Mutating a nanobody against an IS200/IS605 family transposase

The target, an IS200/IS605 family transposase, has this sequence: MYSSKARVKYFLLVHLIFVVKYRKPLLAVIGQEVKDRVIEIAKTSRFEIETMEVDQDHIHLLVKYEPNISISHMVNLLKQGTTYHLWQKHPNRLKLSFWKERIFWSPSYFACSVGQITQEAIRKYIEEQG

The starting nanobody, numbered sequentially along its chain, is: EVQLQESGGGLVQAGGSLRLSCAASGSISSAIVVGWYRQAPGKQREVVAVILGRRITIYVDSVKGRFTISRDNAKNTVYLQMNSLKPEDTAVYYCNVQIFDEDDYEEWGKGTLVTVSS

Computed backbone of the complex, before any changes:
């Protein structure tokens, strides 16, 4: 016994802030490379980068995403993907700041949603997954 | 470890204005995120306004055009100018800062009550 399926896609917006561990001003040097990698990660994922700005020690992202991916999952993809890339490309530079571990971002982040999805739309989406 | 104290709440008639202040016991110049939140009786705490980084501000839709968030790093103070107040704005208002330093942490104020009468 199955209900008929129709897919309804909704997009949400979230502001994300990632901060370089210890406030190291590394984005002043490699910020563009980080931005390029963020775009590459988004292309293979269920989210898009609407805007992106770097400062010396933090990045702000406005991300458009589908409700079936969590904010925490997007954060993990973005942090891990950029960290891996930067260590592949700049190991000696990063060792000057992170000599004990292969890290880059602070473990914390800021997230604040801008768009909203109605409960009715979420209910329809969940029922149609069935 | 920064402590936050809000002030400027009180009783005001609908259509009136209040300015909330949030004084920090230490420097907040390194705070990447500062904001105001509110909690009405029986409801969950919600964001009212935040400043991200240097210049990005976000407001909940119900206060856009009426409220303005600002910060004065020299005075270690965050402000919320509230104009055209409505009974629906009645809540306890909390300030919050998020600091990313050697340790990442977040601090909340103790809150200030705003009551808007019809």
């Amino acid at each position: 016994m199955y209900s008929s399926k129709a897919r309804v896609k909704y997009f949400l917006l979230v502001h994300l802030i990632f901060v370089v561990k210890y406030r190291k001003p590394l984005l002043a040097v490699i910020g563009q490379e980080v931005k390029d990698r963020v775009i590459e990660i988004a292309k293979t994922s269920r989210f898009e980068i609407e805007t992106m700005e770097v400062d010396q020690d933090h990045i702000h992202l406005l991300v458009k995403y589908e409700p079936n991916i969590s904010i925490s999952h997007m954060v993990n993809l973005l942090k891990q993907g950029t960290t891996y890339h930067l260590w592949q490309k700049h190991p000696n530079r990063l060792k000057l700041s992170f000599w004990k571990e292969r890290i880059f971002w602070s473990p914390s982040y800021f997230a604040c949603s801008v768009g909203q999805i109605t409960q009715e739309a979420i209910r329809k989406y969940i029922e149609e997954q069935g | 470890e920064v402590q936050l104290q809000e002030s400027g709440g009180g009783l005001v008639q609908a259509g009136g204005s209040l300015r909330l202040s949030c004084a920090a016991s230490g420097s907040i110049s390194s705070a990447i995120v500062v904001g105001w939140y509110r909690q009405a009786p029986g409801k969950q705490r919600e964001v009212v306004a935040v400043i991200l980084g240097r210049r990005i501000t976000i407001y909940v839709d119900s206060v856009k055009g009426r409220f303005t968030i600002s910060r004065d790093n020299a005075k270690n103070t965050v402000y919320l100018q509230m104009n055209s107040l409505k009974p629906e704005d009645t809540a306890v208002y909390y300030c919050n800062v998020q600091i990313f330093d050697e340790d990442d942490y977040e601090e909340w104020g103790k809150g200030t009550l705003v009551t808007v009468s019809s």

All structures and binding effects described here are computed predictions, not experimental measurements.

Problem 1. The binder's I32, in CDR1, rests against target V19, R23 and H58, and its L52, in CDR2, against target H15 and F110. What happens with I32L and L52F together?

Solution. Predicted binding is unchanged, so the starting sequence remains the working design. L32 loses target R23, while the larger F52 adds target I17 and H60. A loss and a gain may cancel, but this step cannot separate them.

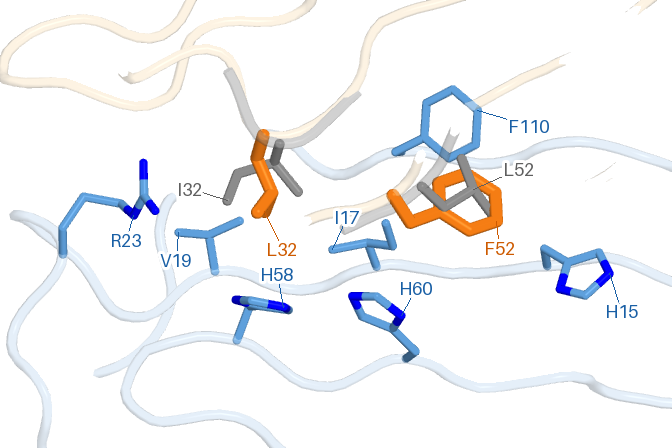
I32L and L52F among target H15, I17, V19, R23, H58, H60 and F110, with old side chains gray, new ones orange and target residues blue. Throughout, dashed lines are the polar contacts of just the one model drawn; the text follows the consensus of the predictions, so the two can differ.

Problem 2. In CDR3, binder E102 only grazes target K21. What does E102Q do?

Solution. Predicted affinity stays about the same, and the mutation is not kept. Q102 brushes target K21 and Y22, and the negative charge seems to matter little at this fringe.

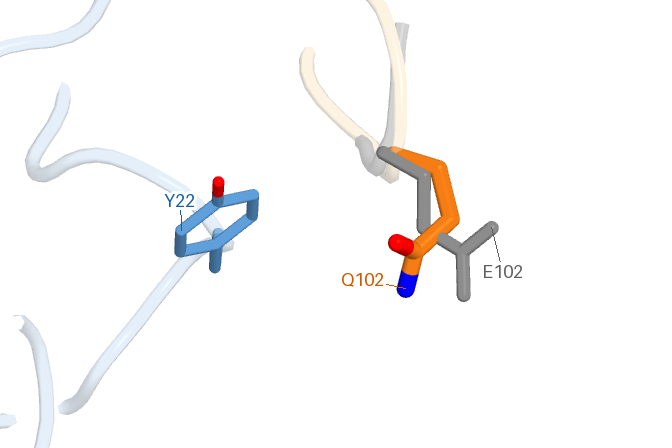
E102Q beside target Y22.

Problem 3. Binder L52 lies against target H15 and F110. How does L52R fare?

Solution. It is expected to reduce affinity sharply and is dropped. The model finds no reliable way to place the binder. Burying a charged group among these target rings is probably costly.

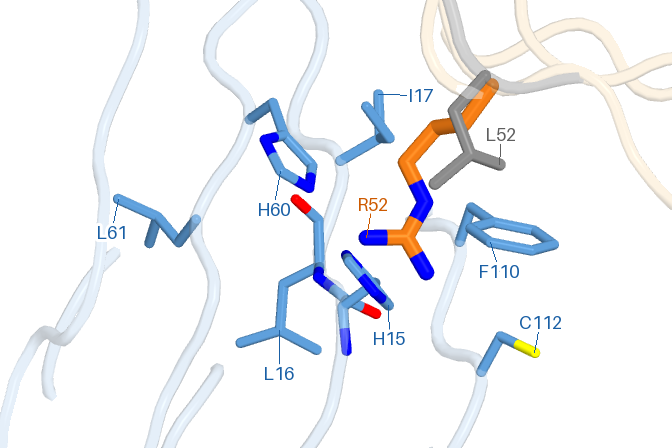
L52R, overlaid on the working design's pose, near target H15, I17, H60, F110 and C112.

Problem 4. Binder F100, in CDR3, sits against target V19, S108 and Y109, and makes a backbone hydrogen bond with target R23. What follows from F100D?

Solution. Predicted affinity is far lower, so F100 stays. No dependable binding arrangement emerges. Aspartate likely fails to fill the ring's space and puts a charge against nonpolar surface.

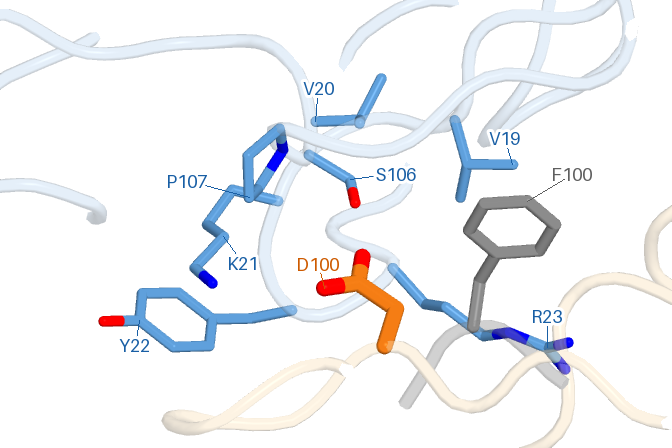
F100D near target V19, K21, Y22, R23, S106 and P107.

Problem 5. In CDR1, binder S30 has a backbone hydrogen bond with target R23, and I32 touches target V19, R23 and H58. What is the effect of S30D with I32L?

Solution. Predicted binding is reduced, and the pair is set aside. D30 loses the hydrogen bond, and L32 keeps only target H58. Binder L52 trades target H15 for H60, and binder V50 settles on target F110. A looser CDR1 may explain the decline, though neither mutation can be singled out.

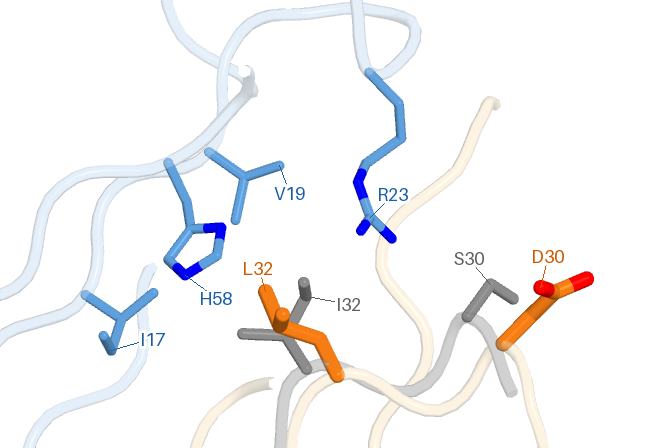
S30D and I32L with target I17, V19, R23 and H58.

Problem 6. Binder L52 contacts target H15 and F110. What does L52W do there?

Solution. Predicted affinity is lower, and leucine stays. W52 lies against target I17, H58 and H60 instead, while binder V50 and Q98 meet target F110. Binder I56 leaves target H60, and F100 loses its hydrogen bond with target R23. The bulky indole may force an awkward fit.

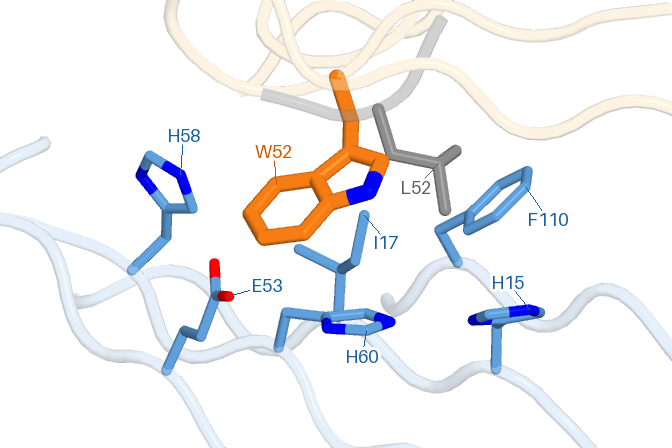
L52W among target H15, I17, E53, H58, H60 and F110.

Problem 7. What if the same binder leucine, beside target H15 and F110, undergoes L52Y?

Solution. A large reduction in affinity is expected, and the mutation is discarded. The modelled complex is too uncertain to read contacts from. Since phenylalanine is tolerated in step 1, albeit alongside I32L, the added hydroxyl may lack room or a hydrogen-bond partner.

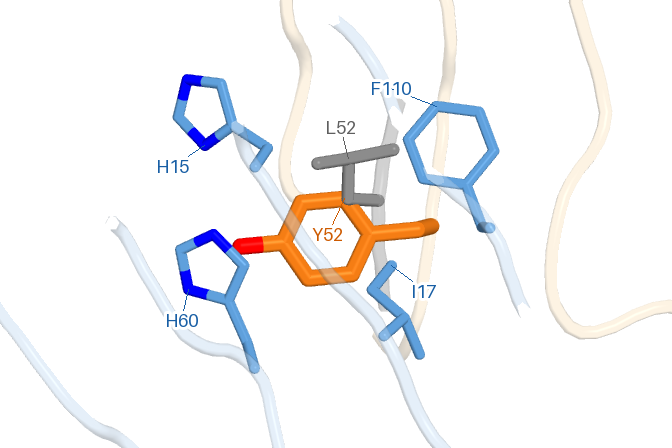
L52Y near target H15, I17, H60 and F110.

Problem 8. Binder R54, in CDR2, forms a salt bridge with target D55, and D101, in CDR3, just reaches target R23. How do R54G and D101E fare together?

Solution. They leave predicted binding unchanged and are not adopted. G54 has no lasting contact with the target, and E101 only skims target Y22 and R23. The salt bridge may be dispensable, unless D101E makes up for it.

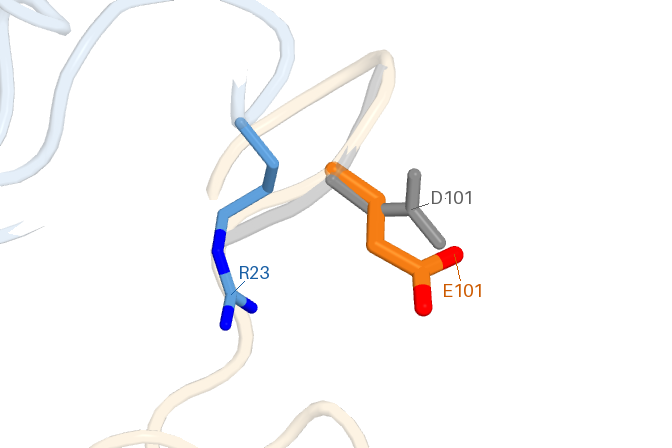
D101E beside target R23.

Problem 9. Binder S30 has its backbone hydrogen bond with target R23. What does S30D do alone?

Solution. Predicted affinity holds steady, and serine stays. D30 keeps the bond, as suits a contact made through the backbone. The decline in step 5 therefore seems to require I32L, by itself or in combination.

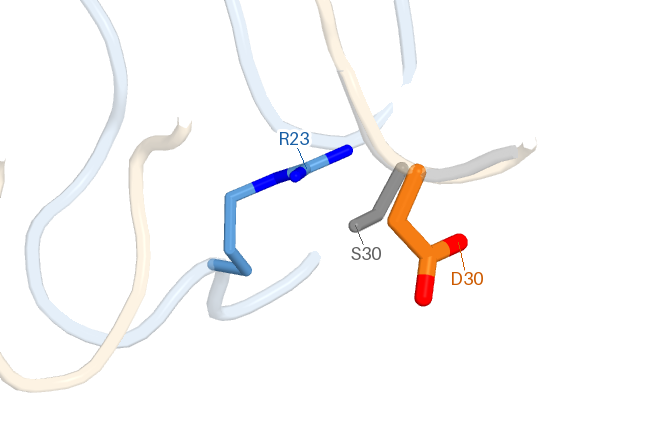
S30D beside target R23.

Problem 10. Binder F100 nestles against target V19, S108 and Y109. What comes of F100R?

Solution. Predicted binding is greatly reduced, so the working design stands. The binder has no trustworthy placement. With both charges faring badly, this site probably needs a large nonpolar side chain.

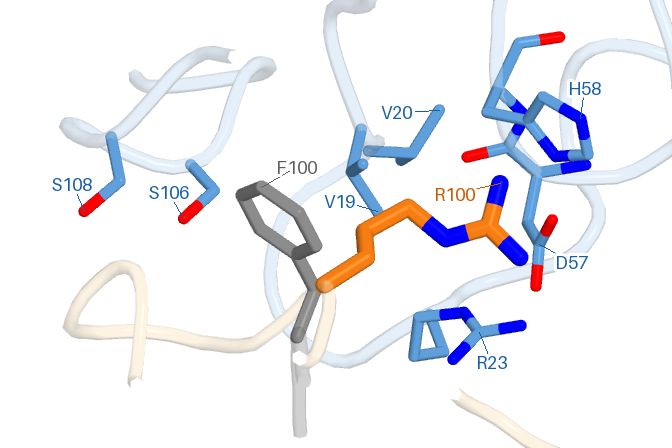
F100R, overlaid on the working design's pose, near target V19, R23, D57, H58, S106 and S108.

Problem 11. Binder E102 lightly touches target K21. What is the effect of E102D?

Solution. No real change in affinity is expected, and glutamate stays. The shorter D102 still grazes target K21. Length appears to matter as little here as charge does in step 2.

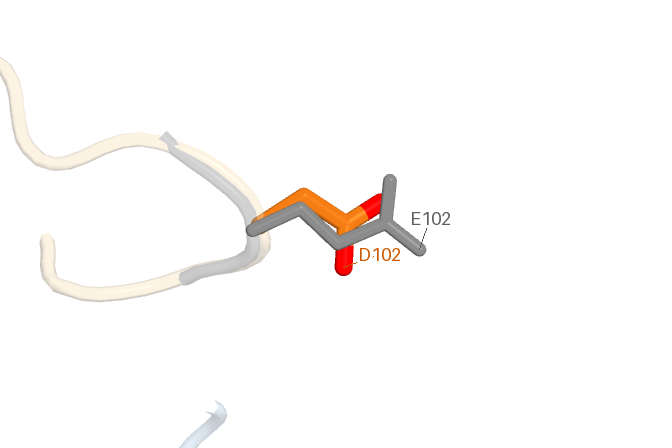
E102D, with no target residue close enough to be drawn.

Problem 12. Binder R54 pairs with target D55. What does R54G do by itself?

Solution. Predicted binding is again unchanged, and the mutation is not carried forward. The salt bridge disappears, and binder Q98 gains contact with target F110. The bridge seems to add little, perhaps because water competes for both charges.

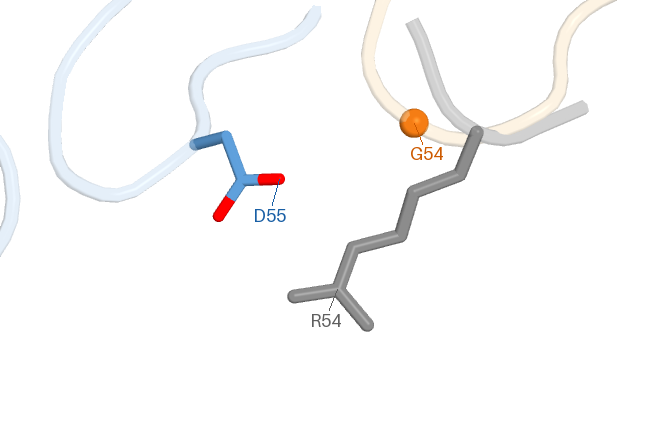
R54G near target D55.

Problem 13. Binder V50, in CDR2, sits at the edge of target F110. How does V50I fare?

Solution. Predicted affinity is about level, so valine stays. I50 brushes target F110 and C112, and binder Q98 meets target F110. One extra carbon apparently does not produce close packing.

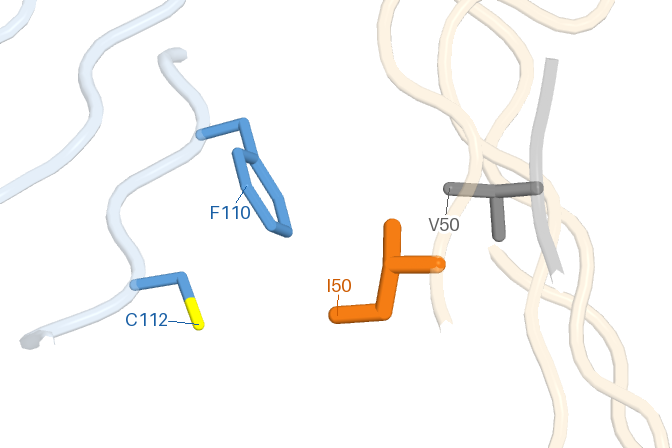
V50I near target F110 and C112.

Problem 14. In CDR2, binder L52 touches target H15 and F110, and I56 rests on target H60. What happens with L52F and I56K together?

Solution. Predicted binding is improved, and this variant becomes the working design. F52 lies against target I17, H58 and H60, K56 forms a salt bridge with target E53, and binder V50 and Q98 cover target F110. These gains plausibly outweigh two drawbacks: binder F100 loses its hydrogen bond with target R23, and binder D61 approaches the like-charged target E128.

This step alone cannot divide the credit. W52 touches the same target residues in step 6, so those contacts are not a sufficient explanation.

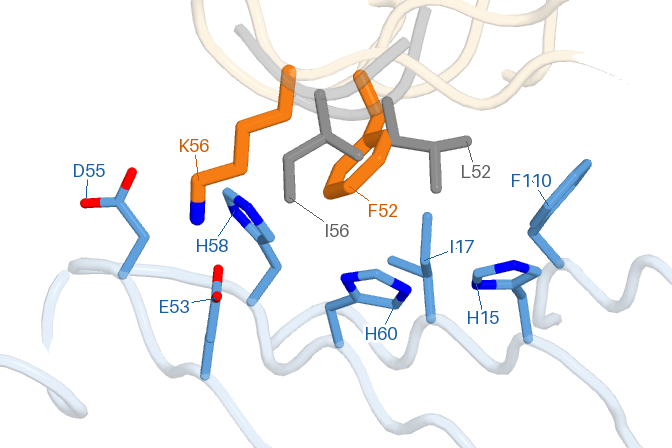
L52F and I56K among target H15, I17, E53, D55, H58, H60 and F110.

Problem 15. In the working design, binder I32 contacts target V19, R23 and H58. What does I32L do now?

Solution. It is expected to enhance affinity and joins the working design. L32 touches the same target residues, while binder Q98 loses target F110 and binder F100 loses target S106 and Y109. The contacts do not explain the gain, though leucine's different branching may fit better once CDR2 has changed.

This variant differs from that of step 1 only by I56K, which points to a real contribution from the lysine in this background.

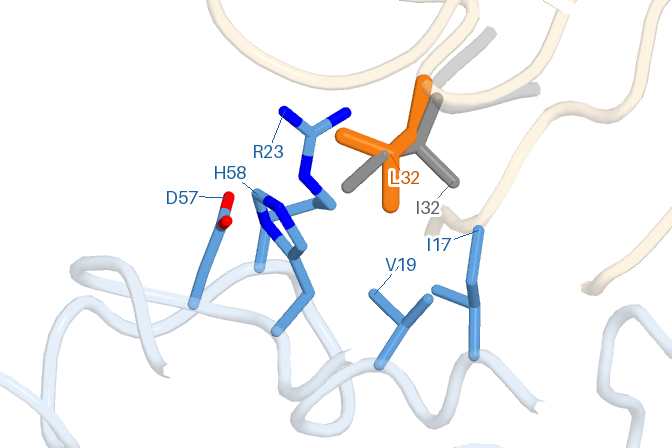
I32L with target I17, V19, R23, D57 and H58.

Problem 16. In CDR1, binder S29 has no lasting target contact, and S30 has its backbone hydrogen bond with target R23. What follows from S29A with S30D?

Solution. Predicted binding is unchanged, and neither mutation is kept. A29 stays clear of the target and D30 preserves the bond, so these side chains seem to matter little. S30D with L32 fares worse in step 5, which again suggests that context counts.

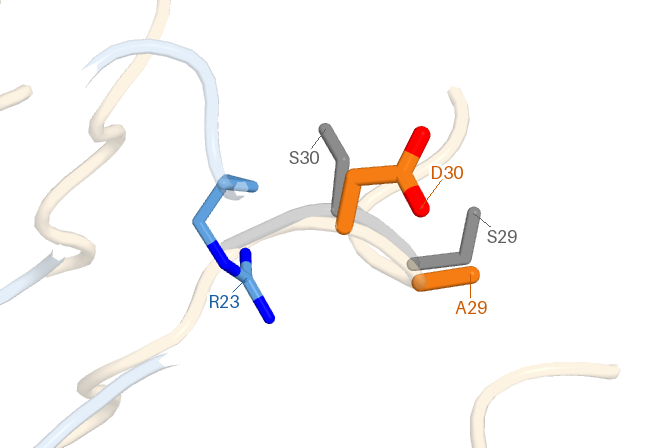
S29A and S30D near target R23.

The best design overall comes from step 15 and carries I32L, L52F and I56K. Its predicted affinity is far higher than that of the start, and its interface is modelled with confidence.

Its sequence is: EVQLQESGGGLVQAGGSLRLSCAASGSISSALVVGWYRQAPGKQREVVAVIFGRRKTIYVDSVKGRFTISRDNAKNTVYLQMNSLKPEDTAVYYCNVQIFDEDDYEEWGKGTLVTVSS

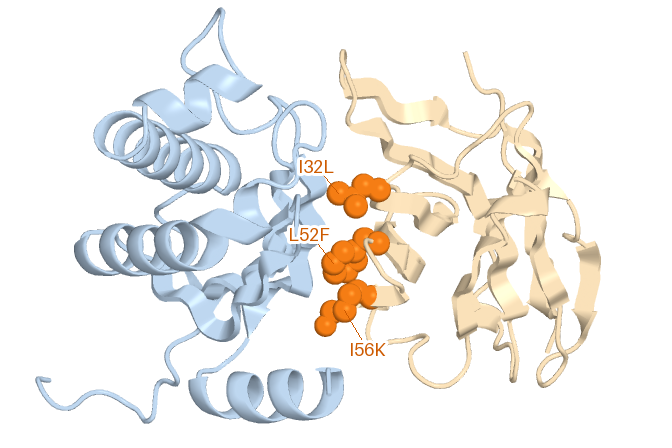
The final complex, with the target pale blue, the binder pale orange and the side chains that differ from the start as orange spheres.

For this target, the predictions favor nonpolar side chains across its strands, with a charged partner nearby. Binder position 52 suits phenylalanine against target I17, H58 and H60, combined with lysine at binder position 56 to pair with target E53. With those in place, leucine is preferred at binder position 32, against target V19, R23 and H58. Binder position 100 favors its phenylalanine, on target V19 and S108.

Binder V33 and V50 on target F110, binder I58 on target H15, and binder D104 hydrogen-bonding to target S106 and S108 also support the modelled interface, although of these only position 50 is varied. Binder positions 29, 30, 54, 101 and 102 look tolerant of the mutations tried, apart from S30D with I32L in the starting design.

The predictions argue against aspartate or arginine at binder position 100, and against arginine, tyrosine or tryptophan at binder position 52. They also favor retesting a mutation such as I32L once the rest of the interface has changed.